Interviewer: What is the target, and where does the binder sit?

Designer: It is a response regulatory domain-containing protein. A 70-residue minibinder lies across a site formed by helices and neighboring loops. All structures and binding effects here are inferred by computation, not observed.

Interviewer: The target sequence is: MKHILIVDDDILMGKSLRRLLEHEGYRVSTAASGSEALAVLHETAADLVITDIFMPGQDGIGAIMDICRDFPKMKIIAMSGGGRLKNIDYLELARNVGAHRTFQKPFTNKELLASIQELLR

The starting binder is: PPNLKISEEMLKKLFEELKREFPELDPDMGEPEMLAKIRKNAPSERDAEELMWIWRVMKRFKRILEELEQ

This is the structural model for those sequences.
């Protein structure tokens, strides 16, 4: 059974993603921050991380870099809901520091599940 | 880790976006002063969080690029 870690400080979004992925047959863990995510990964193996890069009081870019440093084979999907500032490609920043796939919110369950299946194949 | 690609051009873009919102931006400004300016001047709490995010990323990239020059 593949194990997915969700990193998102939005409790409702995290619950929604957990329910979707558990219904699809994945084991799911959650973290509300990058530091909590690292603590979870050091305690248990995960096959893929899905992280929001906009979390209060922190930069999610640092979280991706820390995960890649400590777990260099980890598959990482980054999500972004930000983007008021037109000259910044937030998802390109995430890819440049180690994200394997990126999603601009809102995105469909189908798009997310397809990317998960491809990364875990 | 594979292909960490941080560049001076990315740093410049982040700085320029912040300077557009804060033309008097001082690159040596400390985090407490910067957070106070963002909260005072941002149109919304969401915009403030986005601007603070950009500032933190810029500071992280700057530190990494400086370390690579050593």
């Amino acid at each position: 059974m593949k194990h997915i870690l969700i990193v998102d400080d939005d409790i409702l979004m995290g619950k929604s993603l957990r329910r979707l992925l558990e219904h699809e047959g994945y084991r799911v863990s959650t973290a509300a921050s990058g530091s909590e995510a690292l603590a979870v990964l050091h305690e248990t193996a995960a096959d893929l991380v899905i992280t929001d890069i906009f979390m209060p009081g922190q930069d999610g870019i640092g979280a991706i870099m820390d995960i890649c440093r400590d777990f260099p084979k980890m598959k990482i999907i980054a999500m972004s809901g930000g983007g008021r500032l037109k000259n910044i490609d937030y998802l390109e920043l995430a890819r440049n520091v180690g994200a394997h796939r990126t999603f601009q919110k809102p995105f469909t369950n189908k798009e997310l599940l397809a990317s998960i299946q491809e990364l875990l194949r | 880790p594979p292909n960490l690609k941080i560049s001076e051009e990315m740093l410049k873009k982040l700085f320029e976006e912040l300077k557009r919102e804060f033309p008097e931006l001082d690159p040596d400004m400390g985090e407490p002063e910067m957070l106070a300016k963002i909260r005072k001047n941002a149109p919304s709490e969401r915009d403030a969080e986005e601007l603070m995010w950009i500032w933190r990323v810029m500071k992280r990239f700057k530190r990494i690029l400086e370390e690579l020059e050593q």

What does D47E/L51Y do? Binder D47 forms a salt bridge with target R84, and binder L51 grazes target L85.

Designer: By the model, this mutant is about as likely to bind as the template, meaning the best design so far. The tyrosine rests on target L85, while the glutamate hardly reaches target R84, so gain and loss may cancel. Replacements carry forward only when a mutant improves on the template.

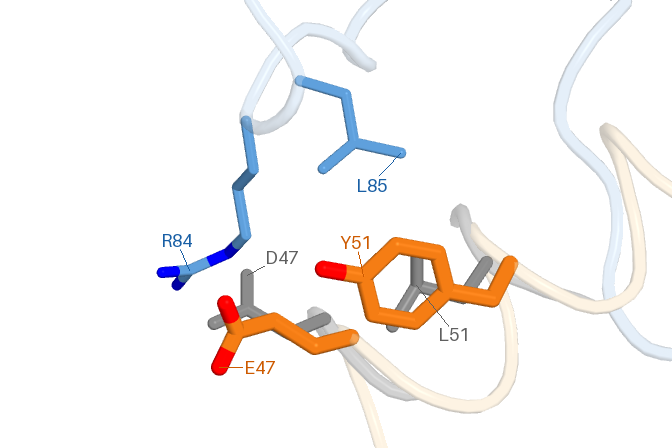
D47E/L51Y is shown near target R84 and L85, with old side chains gray, new ones orange and target residues blue. Here and below, any dashes link polar atoms that lie close in one sampled model; a bond that most other predictions lack is treated as absent in the text.

Interviewer: And I54L/R60E? The isoleucine touches target L85; the arginine pairs with target D59 and lies against G62.

Designer: The model finds it less likely to bind. The leucine reaches target L85 and I88, but the glutamate loses the salt bridge and sits near target D66. Repulsion between acids is a plausible cause.

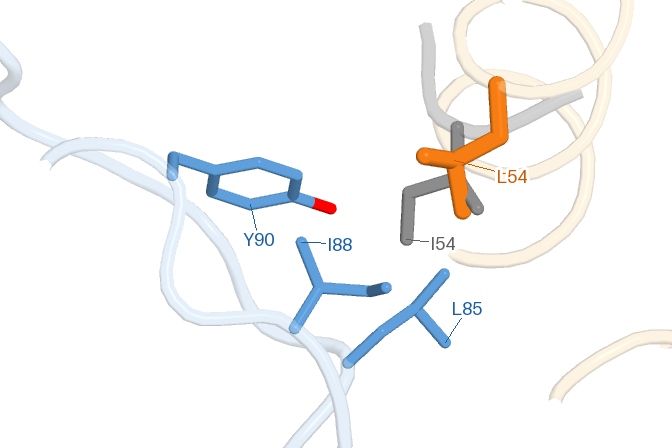
I54L is shown with target L85, I88 and Y90.

Interviewer: What about M10W/W53Y? The methionine touches target L93 and N96. The original tryptophan hydrogen-bonds to the target's I53 backbone and contacts its F54, D59, I61, Y90 and L93.

Designer: Binding is predicted to be less likely. Binder W10 keeps the methionine's partners. The tyrosine bonds to the target backbone at I53 and I61 but misses target L93, and contacts from the binder's N-terminal loop disappear. The smaller ring may fill the site less well, though either replacement could be responsible.

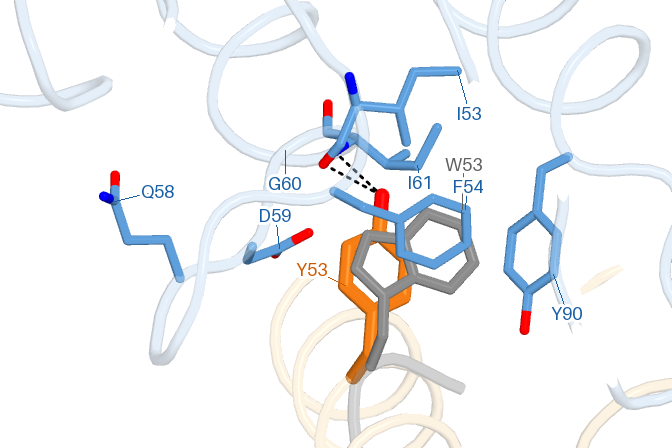
W53Y appears among target I53, F54, I61 and Y90.

Interviewer: In R46K/R56I, binder R46 has no stable partner, while binder R56 lies along target G57, Q58 and D59. What follows?

Designer: The modelled chance of binding is essentially unchanged. The lysine stays unengaged, and the isoleucine touches target G57 and D59 in a shifted pose. Neither arginine seems essential.

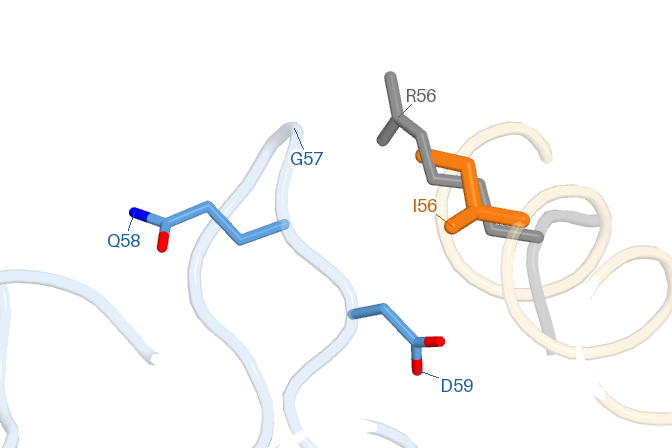
R56I is shown beside target G57, Q58 and D59.

Interviewer: And P1H, where the proline just brushes target R69?

Designer: It is about equally likely to bind, by the model. The histidine meets target C68, but a contact at the chain's tip probably adds little.

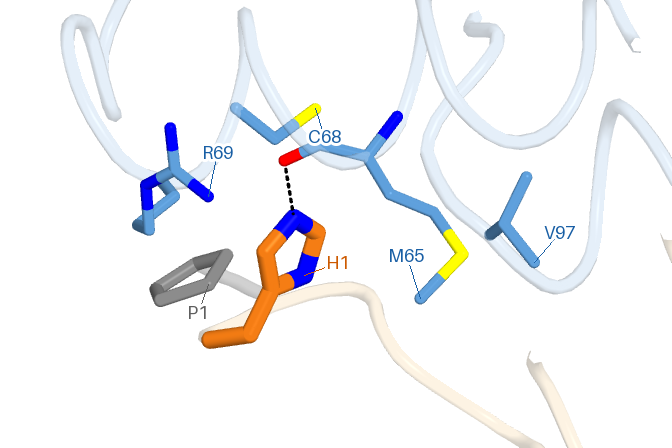
P1H appears with target M65, C68, R69 and V97.

Interviewer: How does M10K/I64Y fare? The methionine touches target L93 and N96, the isoleucine target M65.

Designer: This mutant is more likely to bind, by the model, and becomes the template. The lysine hydrogen-bonds to target N96; the tyrosine keeps target M65 and bonds to its neighbors D66 and R69. The binder also shifts, bringing its L11 onto target M65 and its L14 onto target L93. That hydrophobic packing may help, but neither replacement can be credited alone.

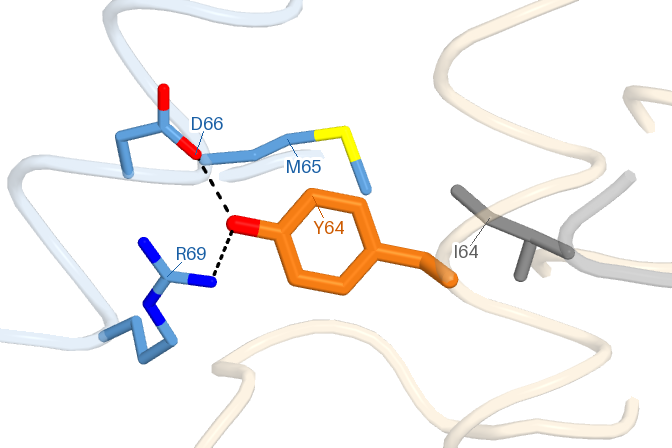
I64Y is shown with target M65, D66 and R69.

Interviewer: What of K5E/F22V? The lysine now touches target C68 and G98, and the phenylalanine covers target L85, K86 and I88.

Designer: The prediction is that it is less likely to bind. The pose moves, and the glutamate's backbone bonds to that of target N96. The valine finds no lasting contact, perhaps being too short to reach the target loop.

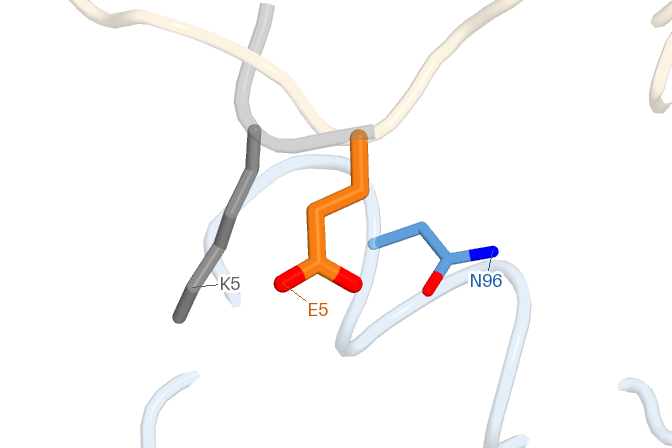
K5E is shown near target N96, with the old binder laid onto the new pose.

Interviewer: And L11G/E24D? The leucine rests on target M65, and the glutamate skims target K86.

Designer: Binding becomes far less likely in the model. Neither new residue holds on to the target. Glycine removes a hydrophobic side chain and tends to destabilize helices, making it the likelier cause.

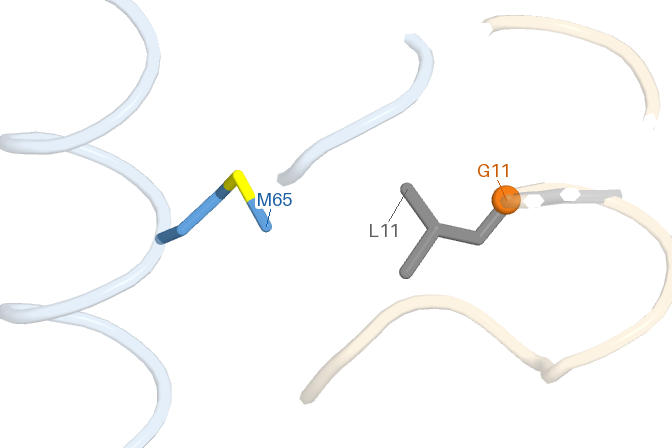
L11G appears beside target M65.

Interviewer: What happens with I6D alone? That loop isoleucine touches target N96 and V97.

Designer: By the model, the mutant is less likely to bind. The aspartate keeps neither contact, suggesting that a small charged group cannot substitute for nonpolar packing here.

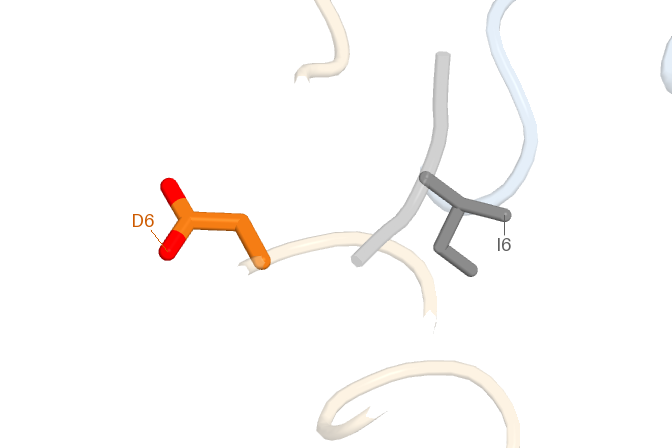
I6D is shown with the old binder laid onto the new pose and no target residue close enough to draw.

Interviewer: And N3D/I54Q? The asparagine lightly touches target C68, R69 and P72; the isoleucine sits against target Y90.

Designer: It comes out far less likely to bind in the prediction. The aspartate remains peripheral, the glutamine scarcely meets target Y90, and binder E50 loses its hydrogen bond to that tyrosine. A polar residue at binder position 54 may unsettle this patch.

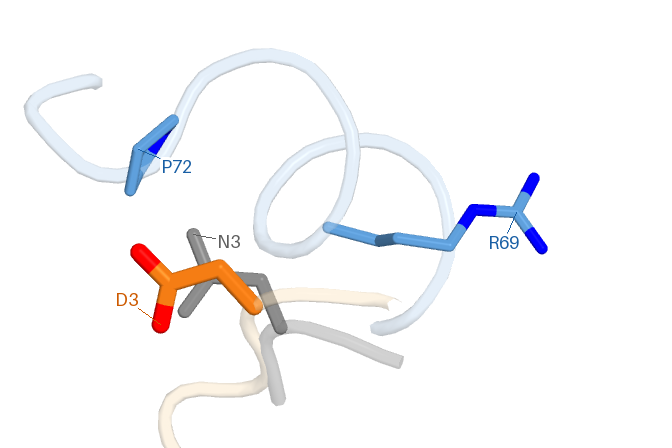
N3D appears near target R69 and P72.

Interviewer: What about R56L/V57Y? The arginine lies along target G57 and Q58, the valine against target I61.

Designer: The model makes binding far less likely and cannot place the binder reliably, so the new contacts are unknown. Since binder position 56 tolerates isoleucine in an earlier mutant, crowding by the tyrosine is a reasonable guess.

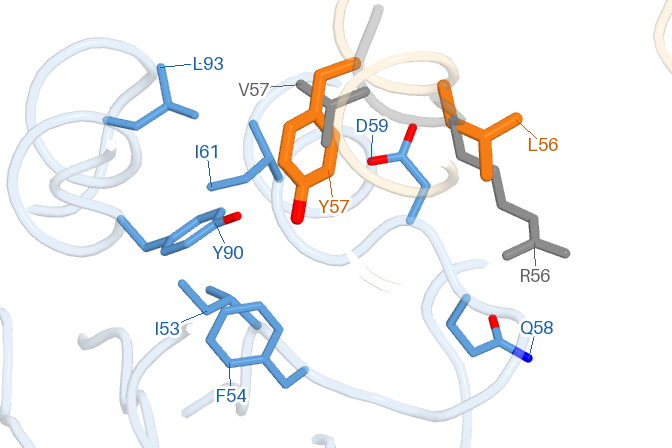
R56L/V57Y is shown with target F54, Q58, D59, I61 and Y90.

Interviewer: And E50Q? The glutamate touches target F54 and G83, and hydrogen-bonds to the target's Y90 and its R84 and L85 backbone.

Designer: That is more likely to bind, by the model, and is the new template. The glutamine keeps only target F54 and the Y90 bond, while binder W53 gains target L93 and binder E24 pairs with target K86. Removing a partly buried charge may let the interface settle better.

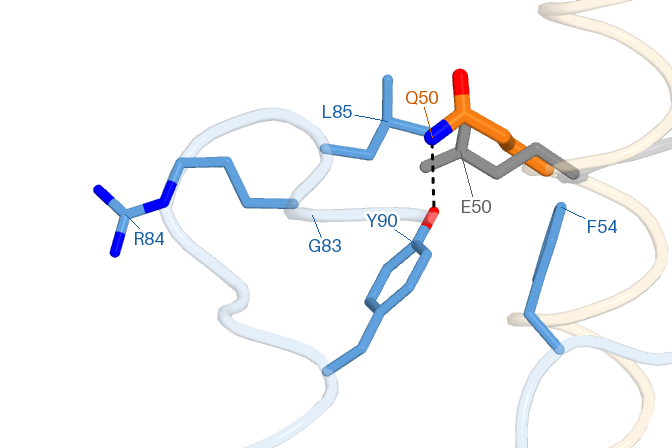
E50Q appears among target F54, G83, R84, L85 and Y90.

Interviewer: What does E17K/Y64V do? The glutamate touches target I88; the tyrosine contacts target M65 and R69 and bonds to target D66.

Designer: Predicted binding is more likely, so both replacements join the template. The lysine keeps target I88 and bonds to the backbone of target N87. The valine retains just target M65, so the tyrosine's polar contacts appear dispensable. Which replacement drives the gain is unresolved.

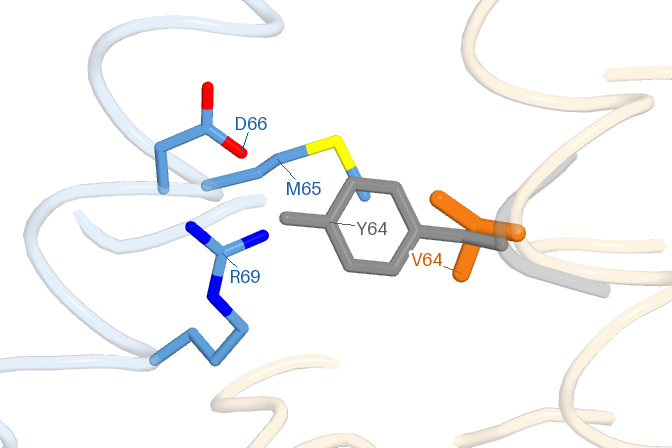
Y64V is shown beside target M65, D66 and R69.

Interviewer: And Q50N/R56K? The glutamine meets target F54 and Y90, the arginine target G57 and Q58.

Designer: The model rates it about as likely to bind, and the template stays. Those contacts persist, including the hydrogen bond to target Y90, probably because both replacements preserve the side-chain chemistry.

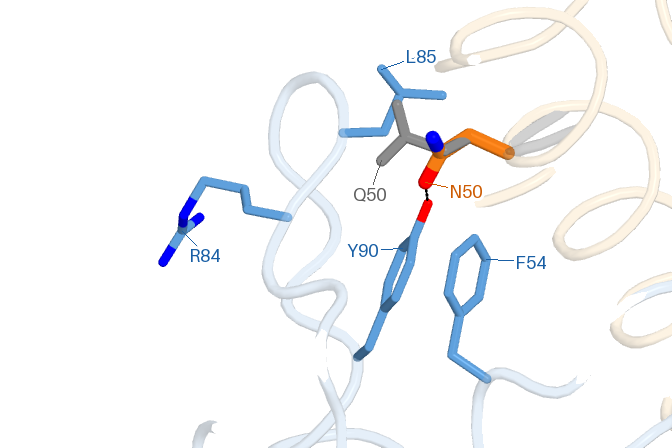
Q50N appears with target F54, R84, L85 and Y90.

Interviewer: How about I6V/R60E? The isoleucine touches target N96. The arginine forms salt bridges with target D59 and D66 and bonds to the target's G62 backbone.

Designer: This one is less likely to bind, by the model. The valine moves to target V97, while the glutamate faces those same acids with a negative charge. Repulsion again seems the likely problem.

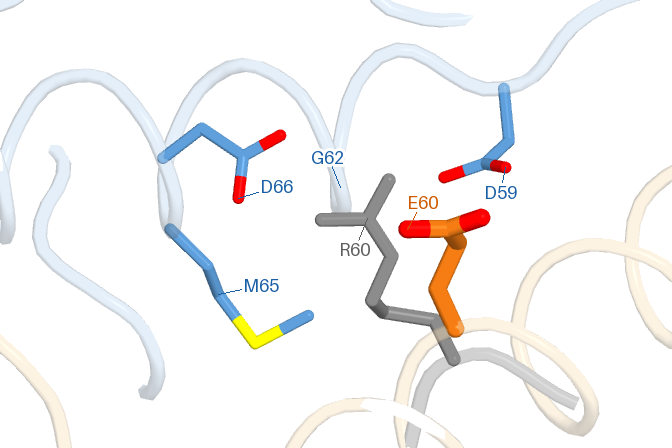
R60E is shown among target D59, G62, M65 and D66.

Interviewer: And I6Y/Q50Y, replacing the isoleucine on target N96 and the glutamine on target F54 and Y90?

Designer: The computed likelihood of binding falls sharply. Binder Y6 reaches target M65 and V97. Binder Y50 touches target F54 and G82 and bonds to the target's G83 backbone instead of Y90. Added bulk at either position may disturb the fit.

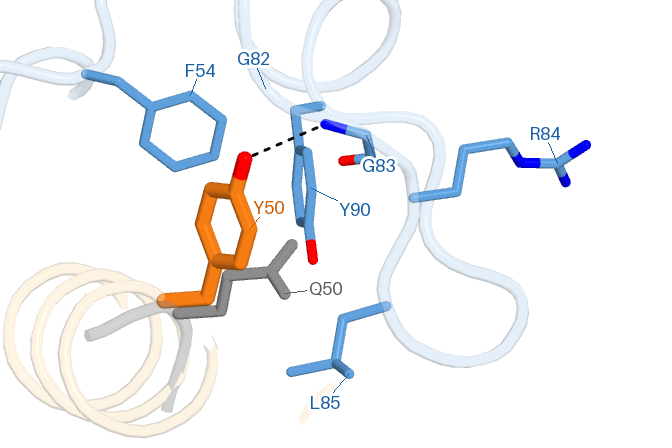
Q50Y appears near target F54, G82, G83 and Y90.

Interviewer: What about K5L/F61W? The lysine contacts target C68 and G98 and bonds to the target's P72 backbone. The phenylalanine nestles among target I61, M65, L93 and V97.

Designer: By the model, it is much less likely to bind. The leucine keeps only target C68, and the tryptophan loses target L93 and V97. A poorly fitting ring and the missing backbone bond could both contribute.

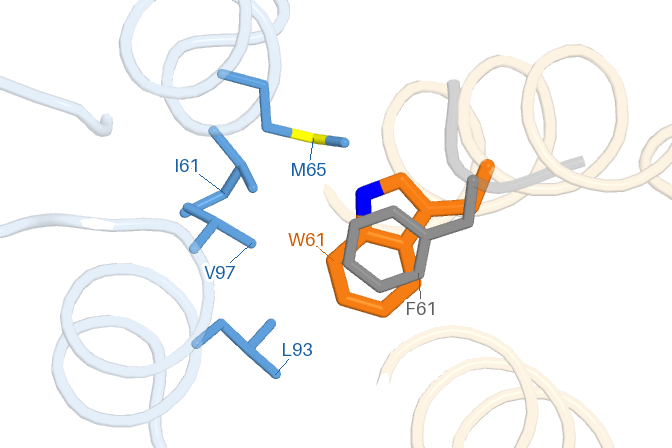
F61W is shown with target I61, M65, L93 and V97.

Interviewer: And I6S/W53M? The isoleucine touches target N96; the tryptophan bonds to the target's I53 backbone and contacts its F54, I61, Y90 and L93.

Designer: Binding is far less likely, the model predicts. The serine has no stable partner, and the methionine keeps only target F54 and Y90. It lacks the indole's broad face and hydrogen-bond donor, which probably explains part of the loss.

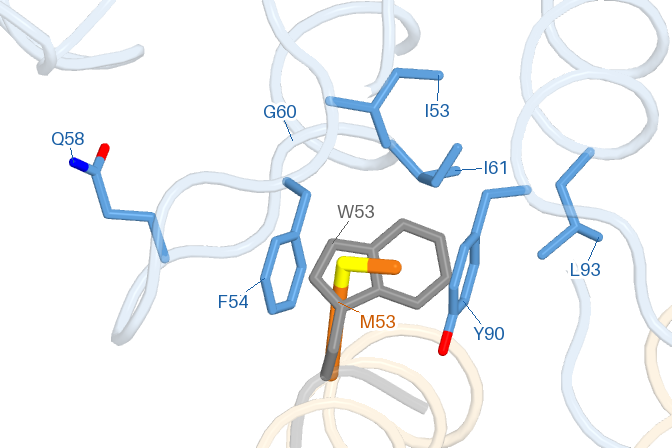
W53M appears among target I53, F54, I61, Y90 and L93.

Interviewer: What does Q50R/R60L do? The glutamine meets target F54 and Y90, and the original arginine spans target D59, G62 and D66.

Designer: The model judges it less likely to bind. Binder R50 touches target F54 and L85 and bonds to the target's G82 backbone. The leucine lies on target I61, G62 and M65. These contacts apparently do not repay the lost salt bridges and the bond to target Y90.

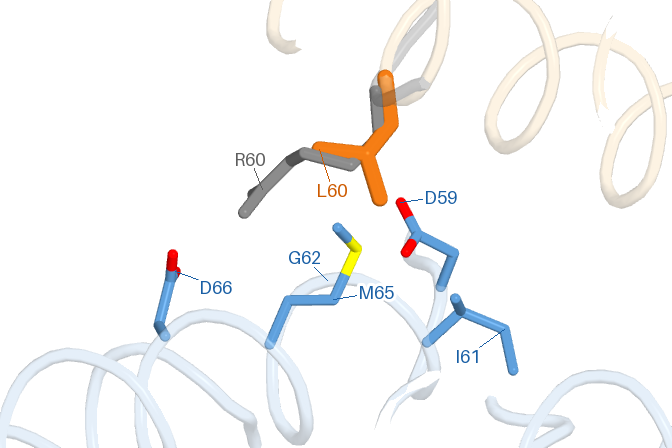
R60L is shown with target D59, I61, G62, M65 and D66.

Interviewer: Which design is best overall?

Designer: The template carrying M10K/E17K/E50Q/I64V relative to the start. By the model, it is far more likely to bind than the starting binder, and its interface is confidently predicted.

Its sequence is: PPNLKISEEKLKKLFEKLKREFPELDPDMGEPEMLAKIRKNAPSERDAEQLMWIWRVMKRFKRVLEELEQ

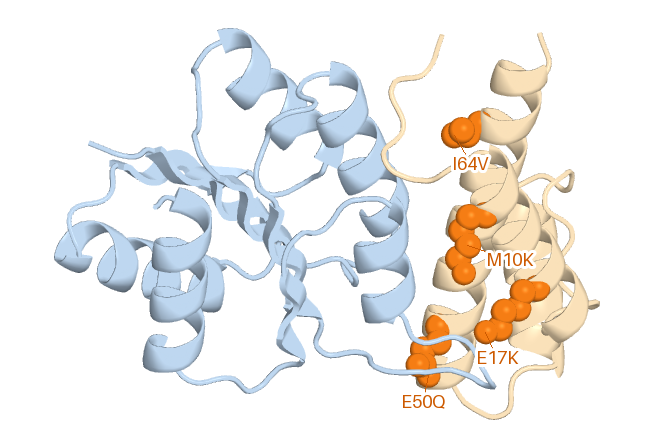
The final complex shows the target in pale blue and the binder in pale orange, with side chains that differ from the start as orange spheres.

Interviewer: So what does this target want from a binder?

Designer: The predictions favor a closely fitted hydrophobic center. Binder W53 supplies a broad ring and a bond to the target's I53 backbone, while binder F61 fits among target I61, M65, L93 and V97. Compact nonpolar residues suit binder positions 54, 57 and 64, with the binder's I6, L11, L14 and F22 extending the packing.

Around that center, they favor arginine at binder position 60, facing target D59 and D66, and a neutral amide at binder position 50, bonding to target Y90. Binder position 56 seems more tolerant.

They disfavor acid at binder positions 6 and 60, extra bulk at 50, 57 and 61, polarity at 54, and smaller side chains at 11, 22 and 53. Most of these preferences are inferred from paired replacements; those for glutamine over glutamate at 50 and isoleucine over aspartate at 6 rest on single changes.